# Substitutions in a nanobody designed against TsaE

The target was the tRNA threonylcarbamoyladenosine biosynthesis protein TsaE from Chloroflexota.

Target sequence: MPILDSRTLEFFSRSAEQTRRLGMRLGSLLEKGDVVWLQGDLGSGKTTLVQGIAQGWGSLDPVTSPTFVIVNMYRRPDQVNLYHLDAYRLQDATEAEDLDMELMLEQGALVVEWPERIAAALPEAYLKINMRWIADEQRGLVLLPQGERYDALIADFRRRVLGG

Starting nanobody, numbered sequentially along the chain: QWQLVESGGGLVQAGGSLRLSCTASGFTVSDQFMGWYRQTAGNEREWVAFIRIRGSTNYADSVKGRFTISRDNAKNTVYLQMNSLKPEDTAVYYCAALKLGPGNTLHWGQGTPVTVSS

Predicted complex (target, then binder):
């Protein structure tokens, strides 16, 4: 039941650990220049998913604590980084221009929470992930690709998660 | 249970070539990020080359264009082809696997010494 069509993928996670494992598998497939739009209300599991993504990315930095900064950087042994941007702390796309996101995408991949606040400053191609709380630790995730790169990413992700 | 066994080190003249091998057991090399590091006496290990799960590669600036990392999944082996060797490349070379998990950890081989004579 995780599939609605060939370009959309839906999961129901029963635990924080399953959410983290989904993140780990996704993070292992991300590449330099990739953009993930991460949407969902407070309590929808975004932080848990990001921890998994950073782990699967190959982060040498600890991924156990939330931060209070606008941008977190998770370094990988080959110096290609994962940037985690919490756009909730920004007023608009103009403030986002000061963050030099083009440089971030030249040096790594980007995960953006609350992307709707700065959509004008973000690339037009991305992977969107909508998260929602269901009950207890149960979460819903819908992955929606936009662009050929992300169509391929979702196909690979589906094969790895459903096939294995 | 994870084991990494390096081989192929030795003495070589400057300008020469050498191929290092790293055979893994206990895991599949294509499921992990694999890399090479090197260490000279009195210094920290330095990153040299990295190959991702999907096969893309990256190199330290000091070796770009001269070294090539590759893998043979059928043999569960990672290689470092080192060309145009310089005396500055003299070091103990370590194969590394980045084990993905709750806390990512680097697993190391025993190292293979490489000496480049002038």
């Amino acid at each position: 039941m995780p599939i609605l069509d060939s370009r959309t993928l839906e999961f129901f996670s029963r635990s924080a650990e399953q959410t983290r494992r989904l993140g780990m598998r996704l993070g292992s497939l991300l590449e330099k220049g990739d953009v993930v739009w991460l949407q969902g209300d407070l309590g929808s599991g975004k932080t848990t998913l990001v921890q998994g993504i950073a782990q699967g990315w190959g982060s040498l930095d600890p991924v156990t604590s939330p931060t209070f900064v606008i941008v977190n950087m998770y370094r990988r042994p080959d110096q290609v980084n994962l940037y985690h941007l919490d756009a909730y702390r920004l007023q608009d796309a103009t403030e986002a221009e000061d963050l030099d996101m083009e440089l971030m995408l030249e040096q790594g991949a980007l995960v953006v929470e609350w992307p709707e606040r700065i959509a004008a400053a973000l690339p037009e191609a991305y992977l969107k992930i909508n998260m929602r709380w269901i009950a207890d630790e149960q979460r819903g995730l819908v992955l929606l690709p936009q662009g050929e790169r992300y169509d391929a990413l979702i196909a690979d992700f589906r094969r790895r998660v459903l096939g294995g | 249970q994870w084991q990494l066994v390096e081989s192929g080190g030795g003495l070589v003249q400057a300008g020469g070539s050498l191929r290092l091998s790293c055979t893994a057991s206990g895991f599949t090399v294509s499921d992990q990020f694999m890399g090479w590091y090197r260490q000279t006496a009195g210094n920290e290990r330095e990153w040299v080359a990295f190959i991702r799960i999907r096969g893309s590669t990256n190199y330290a600036d000091s070796v770009k264009g001269r070294f090539t990392i590759s893998r043979d999944n059928a043999k569960n082996t990672v290689y470092l082809q080192m060309n145009s060797l310089k005396p500055e490349d003299t070091a103990v070379y370590y194969c590394a696997a980045l084990k993905l998990g709750p806390g990512n950890t680097l697993h190391w081989g025993q190292g293979t010494p490489v000496t480049v004579s002038s």

All structures and binding effects here were computed rather than measured, and they may be mistaken.

1. With N104E in the binder's CDR3, the predicted affinity for the target fell. The substitution replaced a neutral amide with a longer, negatively charged side chain. Neither version had a reliable placement on TsaE, so no particular contact could account for the loss.

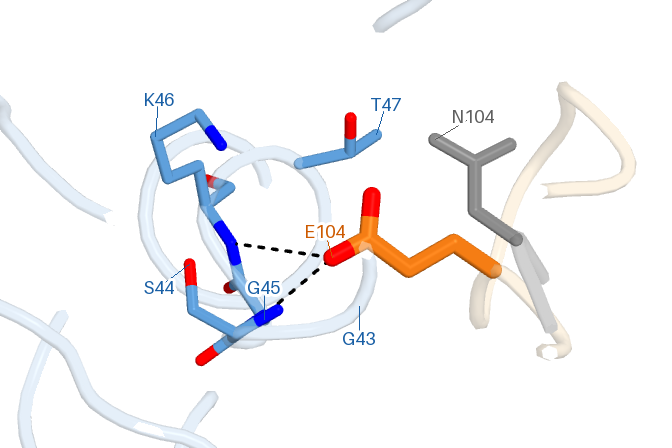
N104E near target G43, S44, G45, K46 and T47, with the earlier binder superposed on the new pose, the old side chain gray, the new one orange and target residues blue. The close-ups each come from a single predicted structure, whose polar contacts are dashed; a bond that most other predictions lack is treated as absent in the text.

2. Introduced into the current lead, still the starting design, N104T produced a loss in predicted binding. The pose was again uncertain. Threonine is uncharged, so charge alone could not explain why both replacements fared worse than asparagine.

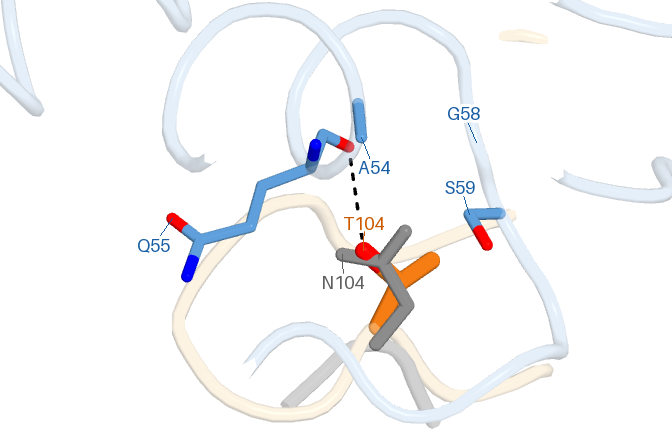
N104T with target A54, Q55, G58 and S59.

3. The L98H mutant was predicted to bind less well than the current lead. It put a polar ring in place of an aliphatic CDR3 side chain. Losing hydrophobic surface may have mattered, but there was no dependable complex in which to check.

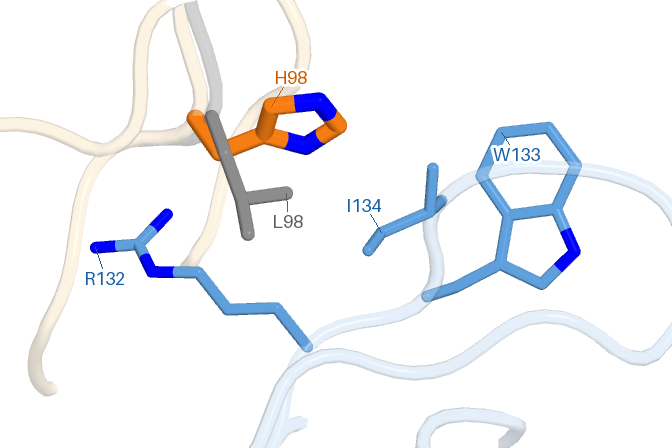
L98H with target R132, W133 and I134, the earlier binder superposed on the new pose.

4. F50K, in CDR2, was computed to destabilize binding. An aromatic ring gave way to a flexible, positively charged chain. Lysine is costly to bury, although the unsettled docking left it unclear whether that applied here.

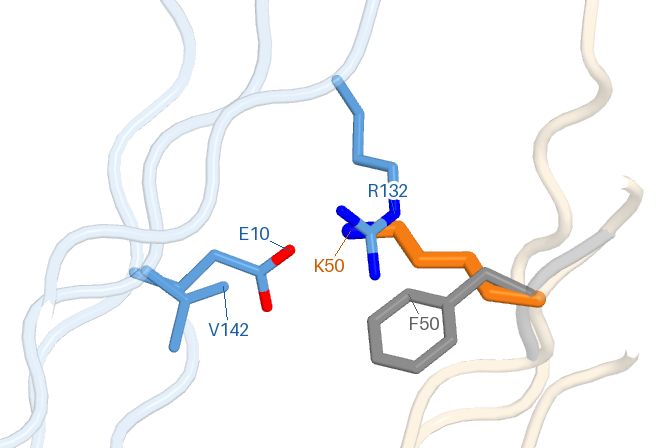
F50K with target E10, R132 and V142, the earlier binder overlaid on the new pose.

5. P102L, in CDR3, was probably indistinguishable from the current lead in predicted binding. Leucine lifted proline's constraint on the backbone and added hydrophobic bulk, yet the binder still found no well-defined position on the target.

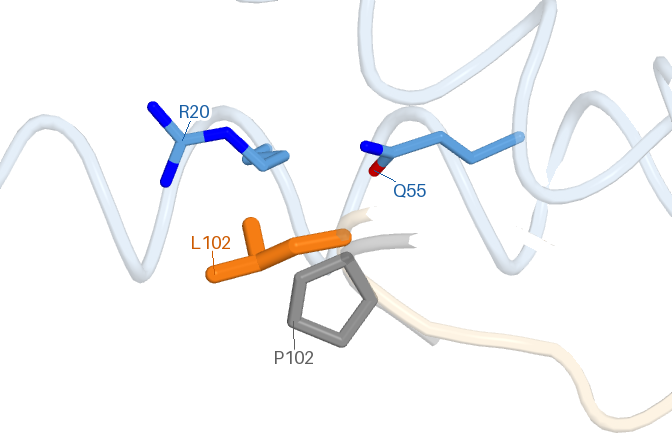
P102L with target R20 and Q55.

6. Predicted affinity for the P102T mutant stayed the same, and its placement remained doubtful. With a small polar residue tolerated as well as leucine, this position seemed fairly indifferent to its side chain. Proline was retained.

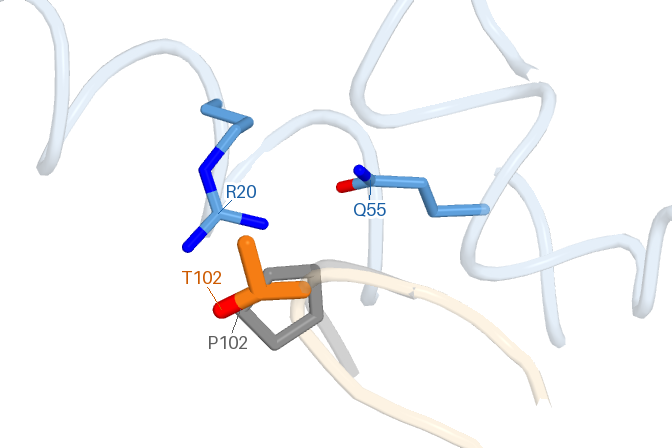
P102T with target R20 and Q55.

7. With F50I/I53L/L98I, the modelled affinity dropped. These substitutions, two in CDR2 and one in CDR3, preserved hydrophobicity while changing shape. Shape therefore probably mattered somewhere, but none was tried alone and no trustworthy pose showed where.

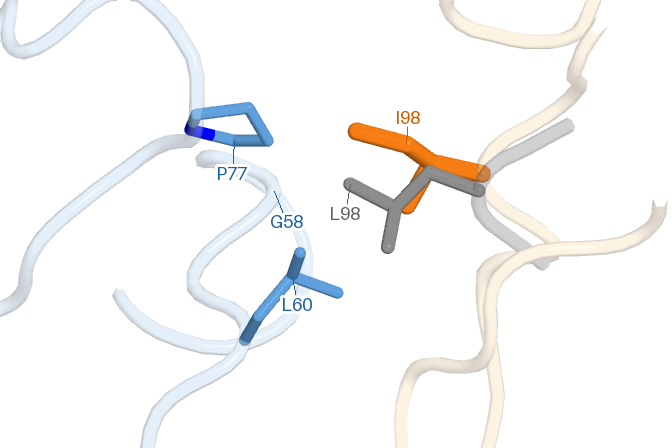
L98I from the triple mutant, with target G58, L60 and P77.

8. Introducing G101E into the current lead weakened predicted binding. Glutamate added bulk and charge to CDR3 and restricted a backbone that glycine had left flexible. The docking was too uncertain to separate these effects, and the starting design remained the current lead.

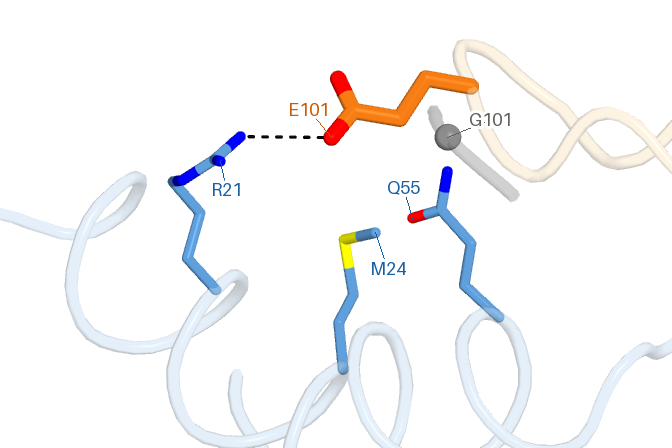
G101E with target R21, M24 and Q55.

9. Against the target, the F33W mutant was predicted to perform better than the current lead. The binder now had a credible pose, in which its CDR1 tryptophan lay against R76 on a target strand. A broad, electron-rich indole makes a good partner for arginine, which may have helped settle the complex. F33W was carried forward.

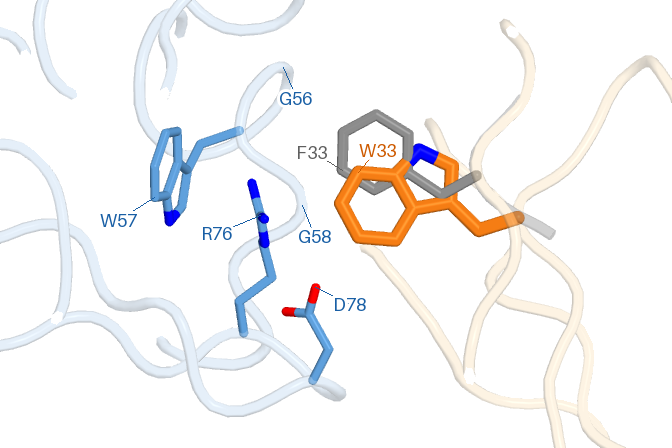
F33W with target G56, W57, G58, R76 and D78.

10. R54A, in CDR2, came out neutral for predicted binding. Binder R54 had rested against R160 on a target helix, bringing like charges together, whereas alanine only grazed that residue. Relief from repulsion may have offset the lost packing. The current lead kept its arginine.

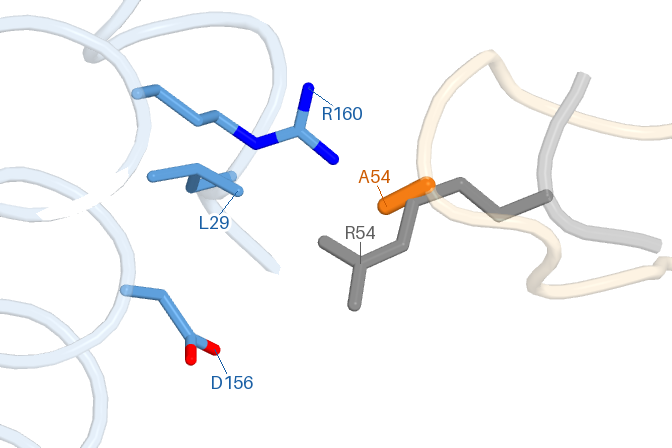
R54A with target L29, D156 and R160.

11. L100Y, in CDR3, probably made no difference to modelled affinity. Leucine had only brushed target Q55 and G58. Tyrosine made fuller contact with Q55, but binder R54 lost its packing against target R160, so the two effects may have cancelled. The substitution was not kept.

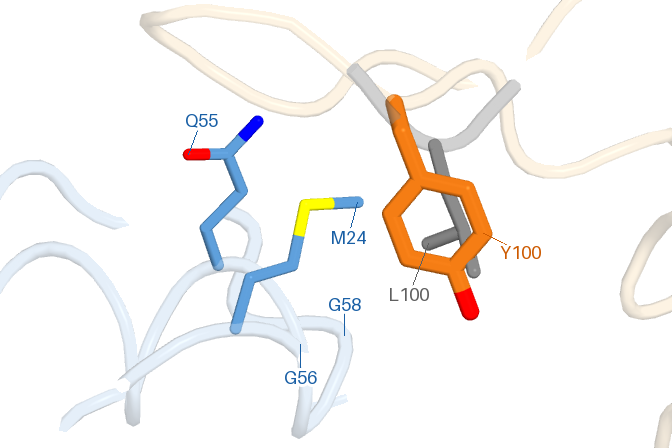
L100Y with target M24, Q55, G56 and G58.

12. Predicted affinity for the Q32N/W33H/R54A mutant went up sharply. In CDR1, position 32 made no consistent target contact before or after. Where W33 had leaned on target R76, the smaller H33 sat against target S28 and hydrogen-bonded to the backbone of G56, both in helices. Binder A54 removed the like-charge pairing with target R160 and only skimmed S28, L29, E31 and R160. Elsewhere, binder R52 gained hydrogen bonds to the target backbone at G27 and L30 and a salt bridge with E31, while binder W47 and L106 lost contact with target Q79 and L60, respectively. A compact polar ring and less repulsion may together have let CDR1 and CDR2 seat more closely. R54A alone had been neutral and the other two were never isolated, so no single substitution could take the credit. The triple mutant became the current lead.

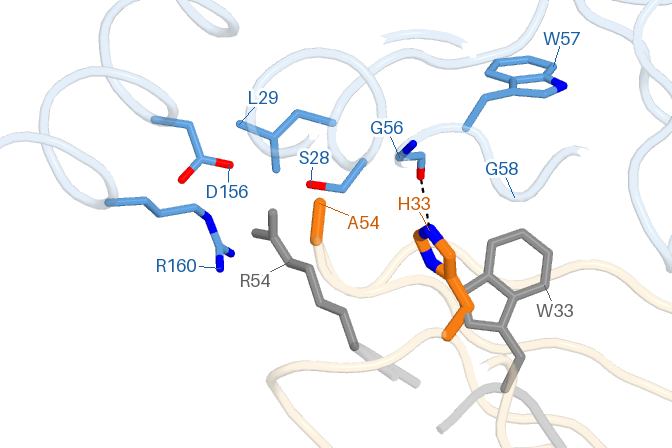
W33H and R54A with target S28, L29, G56, W57, G58, D156 and R160.

13. With I53W in CDR2, the computed affinity fell steeply. Isoleucine had contacted target S28. Tryptophan also reached L29 and R160, and binder L106 regained its contact with target L60. These added contacts did not explain the loss, though the large ring may have fitted awkwardly against the helices. Isoleucine stayed.

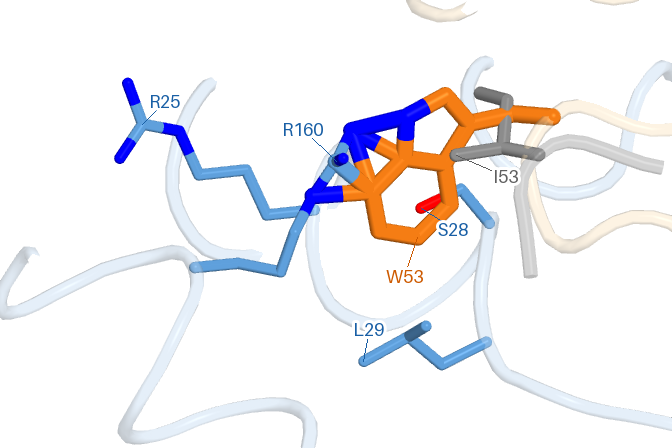
I53W with target R25, S28, L29 and R160.

14. Placed in the current lead, G101F produced a large loss in predicted binding. The glycine's backbone had hydrogen-bonded to target Q55. Phenylalanine lay against target R21 and M24 instead, and binder L100 lost its own contact with M24. Since glutamate had also been unfavorable here, CDR3 probably depended on glycine's small size or backbone freedom. Glycine was kept.

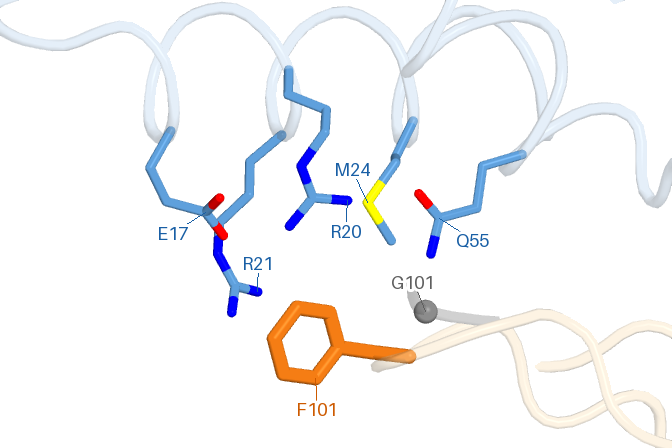
G101F with target E17, R20, R21, M24 and Q55.

15. The R52L mutant was predicted to outperform the current lead. This CDR2 arginine had hydrogen-bonded to the target backbone at G27, S28, L30 and W57 and formed a salt bridge with E31, but it had also pressed against the positively charged target R76. Leucine kept only the packing against R76. Meanwhile, binder H33 gained a hydrogen bond to the backbone of target W57, binder A54 settled against target L29, and binder N104 against target G58. Removing the repulsion and the cost of desolvating arginine, together with these new contacts, apparently outweighed the lost polar interactions. R52L was carried forward.

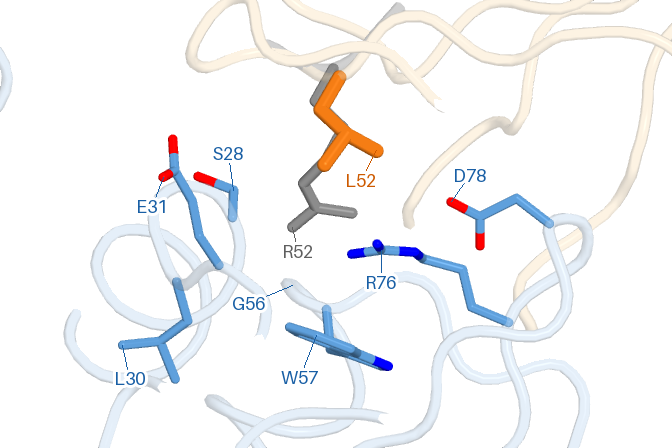
R52L with target S28, L30, E31, G56, W57, R76 and D78.

The best design overall carried Q32N/F33H/R52L/R54A. It was predicted to bind far better than the starting nanobody, with a confidently modelled interface.

Final sequence: QWQLVESGGGLVQAGGSLRLSCTASGFTVSDNHMGWYRQTAGNEREWVAFILIAGSTNYADSVKGRFTISRDNAKNTVYLQMNSLKPEDTAVYYCAALKLGPGNTLHWGQGTPVTVSS

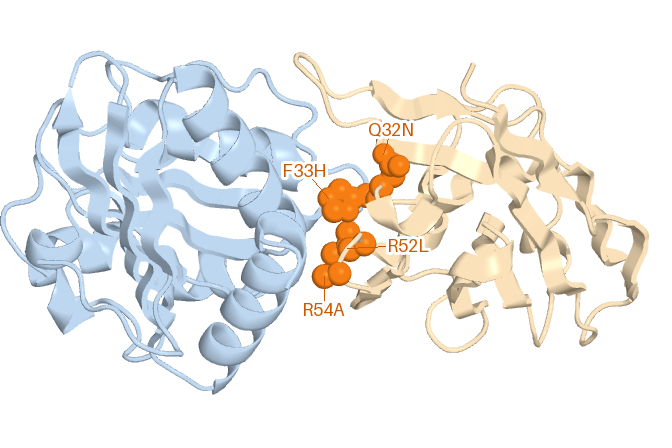
The whole final complex, with the target pale blue, the binder pale orange and the side chains that differ from the start as orange spheres.

For this target, the predictions favored uncharged, mostly hydrophobic side chains over the patch formed by its R76, P77 and D78. Binder F50 spanned that patch, with L52 against R76, L98 against P77 and nearby target G58, and binder N58 and framework W47 against D78. Along the target helices they favored compact residues: histidine at binder position 33 to hydrogen-bond with the backbone of G56 and W57, isoleucine at 53 against S28, and alanine at 54 against L29. In CDR3 they favored glycine at 101, whose backbone bonded to target Q55, and asparagine at 104, which bonded to the target backbone at Q55 and S59. Binder L100, finally resting on target G56, and P102 were more forgiving in the earlier designs where they were varied.

The predictions argued against a bulky ring at 53, a large side chain at 101, lysine at 50, histidine at 98, and glutamate or threonine at 104. They also favored keeping positive charge away from target R76, even at the price of a salt bridge.